# Designing a minibinder against ApaG

The binder covers a surface of ApaG built mostly from β-strands, with exposed backbone available for pairing, a hydrophobic patch and flanking loops. The target is the Co2+/Mg2+ efflux protein ApaG from Gammaproteobacteria. Every structure and outcome here is computed, and none comes from measurement.

Target sequence: MQLSNLISVQVNSNFIEQREADNQTLYVFGYHITIVNNSNEPVQLLRRHWLITDSDGNQSEVEGEGVVGLQPTIEANGEFQYSSGSTFKTQVGTMQGKFMMVDATGQPFDVAIEPFLLADSTMIH

Starting binder, 69 residues: MSELEKLITKIIEDKILDLLFGEDADEEAKEFAKKPGVLIFDYQYDPENGTAKVDLINENGQLKIIIKI

Co-folded model of the target and the binder:
């Protein structure tokens, strides 16, 4: 079984606010990420990659080193949590991507982040 | 998440949004936020120092800041 199958990524999202800035409407969403290491070895998160799609069909890719200024080591059977937010020019969008990690020997592997919806809950029926 | 954690989260989010878009905006953060595309802001509270570490990220780069809570 691949190590990536033992790393679970849970995302809980919420709408924060609509805001006017520079004659443009922005929609701000929050999301809380929990990464659970169900394996018997430590893993280290090095980078993340996001594919972001808005409701106008525009896509962007965002890549960064670490999360929250850290490249955390997630101990065997441990977890790591952090909070994030994003600003969109549309009322609905999606995010998906991956965490790029290394195992205990420094071997790289990717963990998928399944697509999740960002929307004001009053717009979803 | 506890009620206290939810309150701290909201305080941090409000401070970040004020830094980016508010009357007390930080000029470097504000200019970073004006770049095209989706802006991502990661944060984590540091209770030992009473601060939050914040990463701002877009297609063009990453900006790290620390805010006082």
């Amino acid at each position: 079984m691949q190590l990536s199958n033992l790393i679970s990524v849970q995302v809980n999202s919420n709408f924060i606010e609509q805001r006017e800035a520079d004659n443009q409407t922005l929609y701000v969403f929050g999301y809380h990420i929990t990464i659970v290491n169900n394996s018997n070895e430590p893993v280290q998160l090095l980078r993340r990659h996001w594919l972001i799609t808005d409701s106008d069909g525009n896509q962007s890719e965002v890549e960064g080193e670490g999360v929250v200024g850290l490249q955390p080591t997630i101990e065997a059977n441990g977890e790591f949590q952090y909070s994030s937010g994003s600003t969109f020019k549309t009322q609905v969008g999606t995010m998906q991507g991956k965490f790029m990690m290394v195992d205990a020997t420094g071997q790289p592997f990717d963990v998928a982040i399944e697509p999740f919806l960002l929307a004001d809950s009053t717009m979803i029926h | 998440m506890s009620e206290l954690e939810k309150l701290i989260t909201k305080i941090i989010e409000d401070k970040i949004l004020d830094l980016l878009f508010g009357e007390d905006a930080d000029e470097e953060a504000k200019e970073f936020a004006k770049k095209p595309g989706v802006l991502i802001f990661d944060y984590q509270y540091d209770p030992e120092n009473g601060t939050a570490k914040v990463d701002l990220i877009n297609e063009n780069g990453q900006l790290k800041i620390i805010i006082k809570i």

Each design is compared with the reference, the best binder so far. Swaps are always in the binder, and target residues are marked as such.

## 1. Positions 38 and 55

What do V38->N and D55->Y do?

The design is predicted to bind better and becomes the reference. Loop residue N38 still touches target I52 and adds hydrogen bonds to target S60 and T87. On strand 2, Y55 gives up hydrogen bonds to target V68 and G69 but lies against both. Either swap could be responsible.

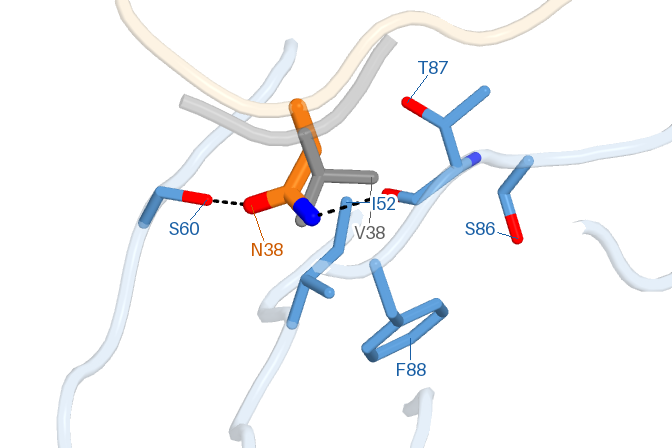
V38->N near target I52, S60 and T87, with the old side chain gray, the new one orange and target residues blue. Throughout, dashed lines are the polar contacts of just the one model drawn; the text goes by what most predictions agree on, which may be fewer bonds.

## 2. Positions 17, 21, 41 and 55

How do L17->R, F21->M, F41->M and Y55->F fare?

Computed binding goes down sharply. On helix 1, position 17 loses target V28, and position 21 loses target R19, A21 and L26. M41, on strand 1, also leaves target V28, while F55 preserves tyrosine's contacts. Lost hydrophobic packing is a likely cause.

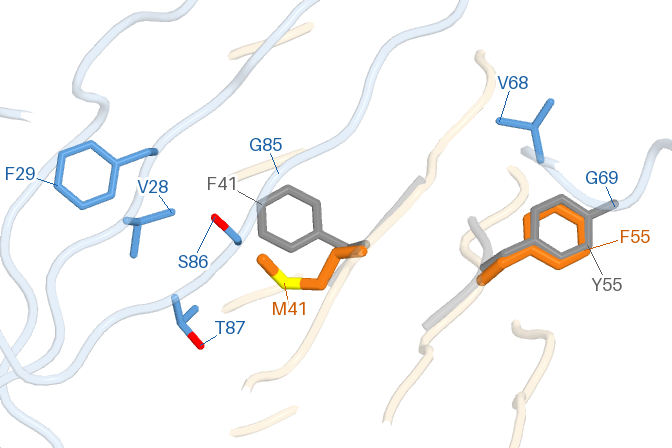
F41->M and Y55->F near target V28, V68 and G85.

## 3. Positions 17, 21, 39 and 41

What follows from L17->K, F21->L, L39->Q and F41->I?

They are expected to reduce affinity greatly. No reliable placement emerges, so the new contacts are unknown. In the reference, L17 and F41 both cover target V28, where a charged lysine may fit poorly.

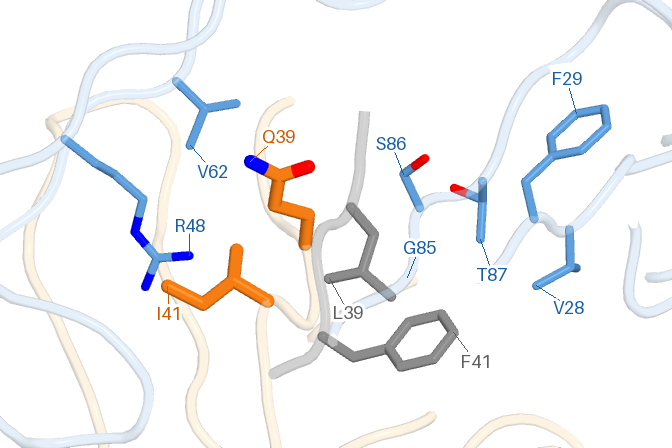
F41->I and L39->Q, overlaid on the reference pose, near target V28 and T87.

## 4. Positions 13, 17, 41 and 44

What about E13->G, L17->E, F41->L and Q44->F?

This set is computed to be strongly unfavorable, and its binding geometry is uncertain. Glycine removes the side chain that meets target I16 and may loosen the helix. The new glutamate could repel target E17.

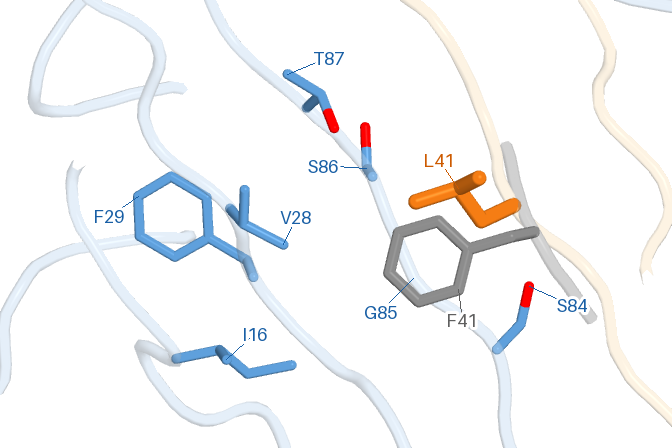
F41->L near target I16, V28 and G85.

## 5. Positions 13, 17, 40 and 41

How does binding respond to E13->Q, L17->H, I40->L and F41->V?

It is predicted to be far worse, and the binder shifts. L40 keeps the hydrophobic patch of target W50, I52 and V62, but H17 and V41 both lose target V28. Q13 reaches that valine instead, apparently without compensating.

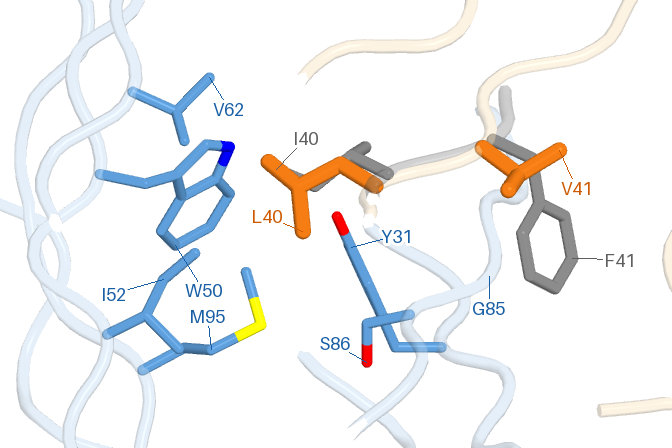
I40->L and F41->V near target W50, I52 and V62.

## 6. Positions 39 and 57

Do L39->F and I57->D help or hurt?

Computed binding goes down. F39 adds packing against target T87, and D57 trades contact with target V62 for a salt bridge to target R48. However, binder N38 loses its hydrogen bonds to target S60 and T87, so the losses may outweigh the gains.

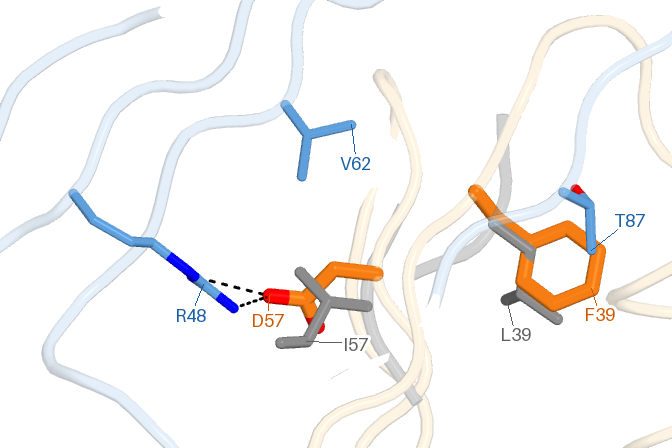
L39->F and I57->D near target R48, V62 and T87.

## 7. Positions 42 and 43

What happens with D42->I and Y43->K?

The design is predicted to bind much worse and cannot be placed confidently. Isoleucine cannot reproduce D42's salt bridge to target R48 or its hydrogen bonds to target V68 and S84. Lysine replaces the ring resting on target S83 and S84. Either loss could matter.

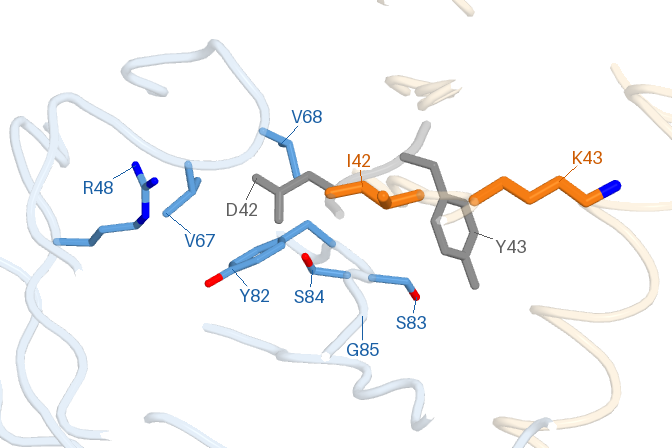
D42->I and Y43->K near target R48, S83 and S84.

## 8. Positions 41, 42 and 55

Where do F41->T, D42->M and Y55->N lead?

They are computed to be highly unfavorable. The binder docks differently: position 41 pairs with target T87 instead of G85, and N55 leaves target V68 and G69. M42 settles against target W50, I52 and V62, suggesting that a greasy residue here can pull the strand out of register.

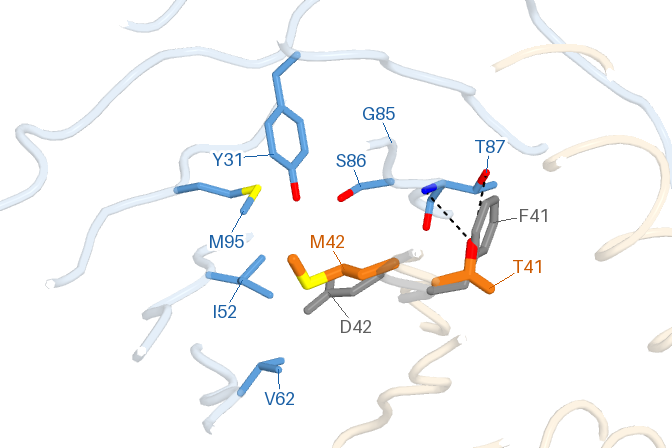
D42->M and F41->T near target I52, V62 and T87, with the old binder overlaid on the new pose.

## 9. Positions 17, 21 and 55

What is the effect of L17->F, F21->N and Y55->L?

Computed binding falls steeply, with no dependable structure to explain why. Asparagine may be too small and polar to replace F21 against target R19, A21 and L26.

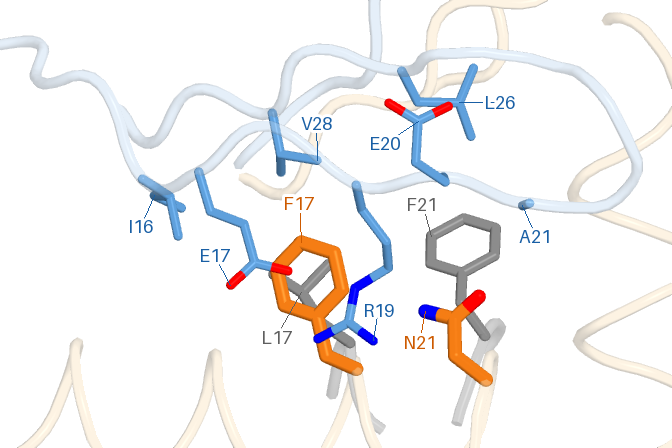
F21->N and L17->F, overlaid on the reference pose, near target R19, L26 and V28.

## 10. Positions 20, 51 and 55

How do L20->I, T51->K and Y55->E perform?

They are expected to reduce affinity substantially, and the binder's placement is unresolved. Neither L20 nor T51 consistently touches the target, so suspicion falls on losing the ring against target V68 and G69, although effects on the binder's fold remain possible.

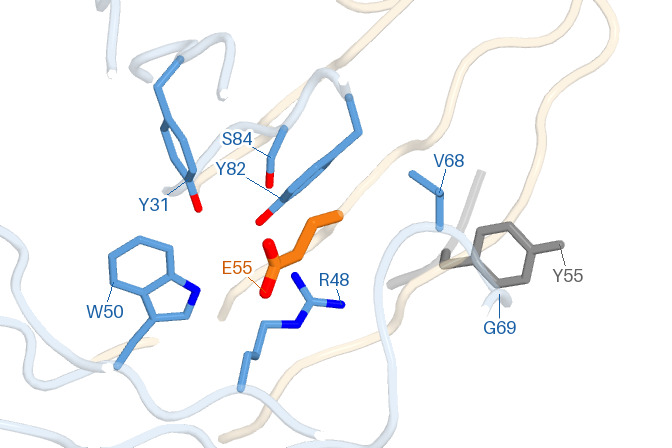
Y55->E, overlaid on the reference pose, near target V68 and G69.

## 11. Positions 13, 18, 21 and 43

What comes of E13->D, D18->Y, F21->Y and Y43->F?

The design is predicted to bind worse. F43 retains tyrosine's contacts, which points toward the helix, where neither Y18 nor Y21 holds on to the target. D13 takes over D18's salt bridge to target R19 but sits near the like-charged target E17.

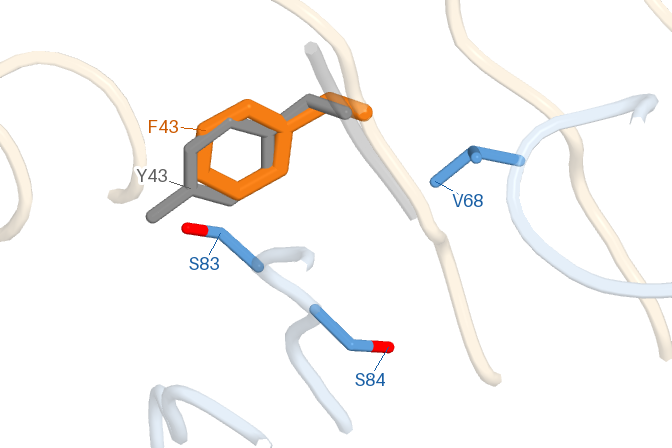
Y43->F near target V68, S83 and S84.

## 12. Positions 18, 40 and 42

Do D18->N, I40->V and D42->E help or hurt?

Computed binding goes up, and all three enter the reference. E42 keeps the salt bridge to target R48 but loses the hydrogen bond to target S84. V40 retains only target V62, and N18 gives up the bridge to target R19. A possible repulsion between binder D14 and target E17 disappears, but otherwise the contacts explain little of the gain.

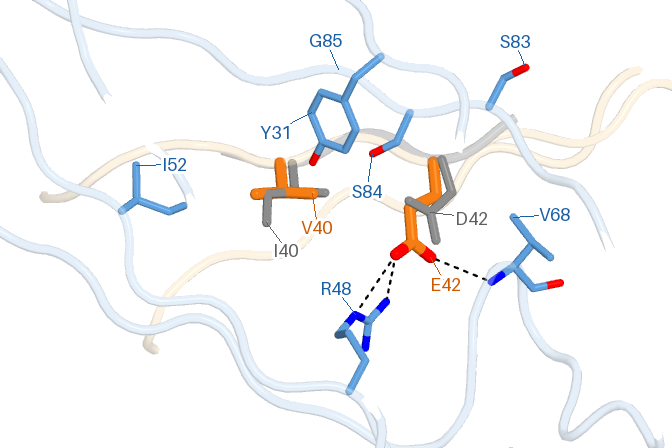
D42->E and I40->V near target R48, I52 and V68.

## 13. Positions 21, 41 and 42

What do F21->Y, F41->Y and E42->L do?

They are computed to be very unfavorable, leaving no trustworthy pose. Leucine cannot make glutamate's polar links to target R48 and V68, and the added hydroxyls may be costly to bury.

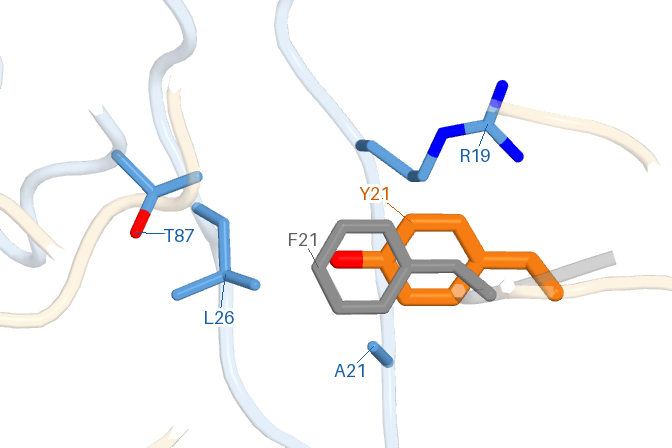
F21->Y, overlaid on the reference pose, near target R19, A21 and L26.

## 14. Positions 21 and 41

How do F21->W and F41->L fare?

Predicted binding is about unchanged, so the reference stays. W21 covers the same target residues as phenylalanine. L41 loses target V28 but keeps its backbone hydrogen bonds to target S84 and G85. A ring at 41 thus seems dispensable here, and design 4's drop probably involves its other swaps.

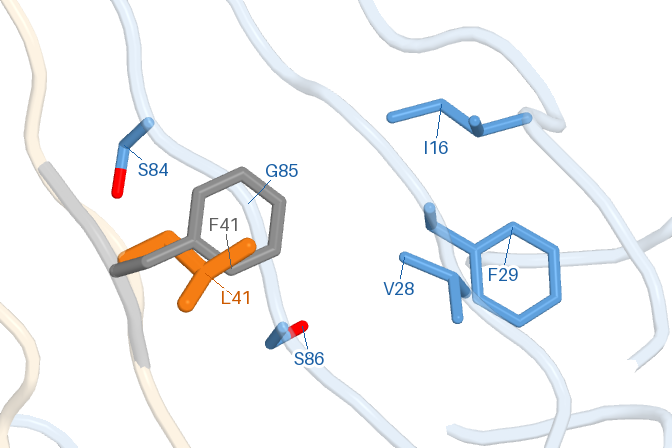
F41->L near target V28, S84 and G85.

## 15. Positions 40, 42, 58 and 59

What follows from V40->I, E42->Q, N58->S and E59->K?

Together they are expected to enhance affinity, and this design becomes the reference. The binder shifts, with I40 leaving target V62 to pair with the backbone of target G85 and rest on target T87. Q42 loses the salt bridge but still hydrogen-bonds to target V68, while S58 and K59 make no lasting contact. Helix 1 gains contacts with target N14 and I16, so the benefit may come from the overall repositioning.

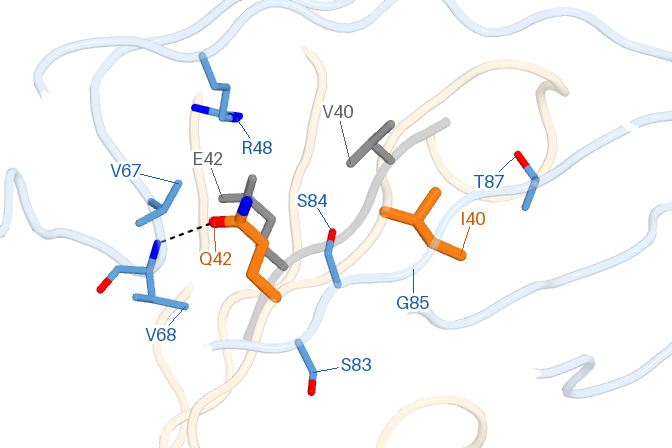
E42->Q and V40->I near target V68, G85 and T87.

## 16. Positions 36, 42 and 55

What happens with P36->G, Q42->D and Y55->D?

The design is predicted to bind far worse. The binder shifts, and both aspartates form salt bridges to target R48. However, glycine loses proline's packing against target L26, F88 and K89, and the ring on target V68 and G69 is gone. The charge pairs apparently cannot make up for this.

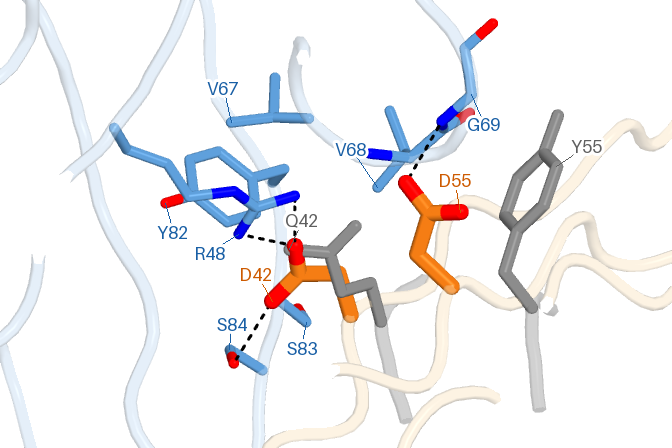
Q42->D and Y55->D near target R48, V68 and G69.

## The resulting binder

Design 15 is the best overall and is predicted to bind far better than the start. It carries D18->N, V38->N, D42->Q, D55->Y, N58->S and E59->K, with position 40 back at isoleucine.

Final sequence: MSELEKLITKIIEDKILNLLFGEDADEEAKEFAKKPGNLIFQYQYDPENGTAKVYLISKNGQLKIIIKI

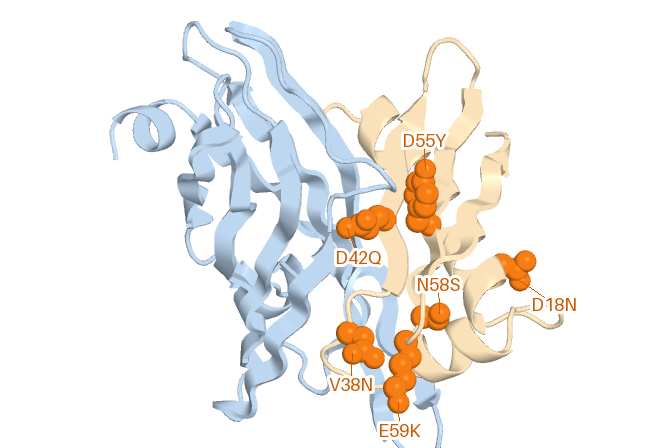
The final complex, with the target pale blue, the binder pale orange and side chains that differ from the start as orange spheres.

## What this target wants

The predictions favor a binder whose residues 37–43 run along target S83–T87 through backbone hydrogen bonds. Within that stretch they favor isoleucine or valine at 40, phenylalanine or possibly leucine at 41, an aromatic ring at 43, and a polar residue at 42 that reaches the backbone of target V68. A salt bridge to target R48 appears optional.

Around the strand, they favor binder L17 against target I16 and E17, phenylalanine or tryptophan at 21 against target R19, P36 and N38 in the loop, and Y55 on target V68 and G69.

They disfavor designs with charge at 17, hydrophobic side chains at 42, glycine at 36, or replacements for Y55. Because every design combines swaps, each single-position preference remains an inference.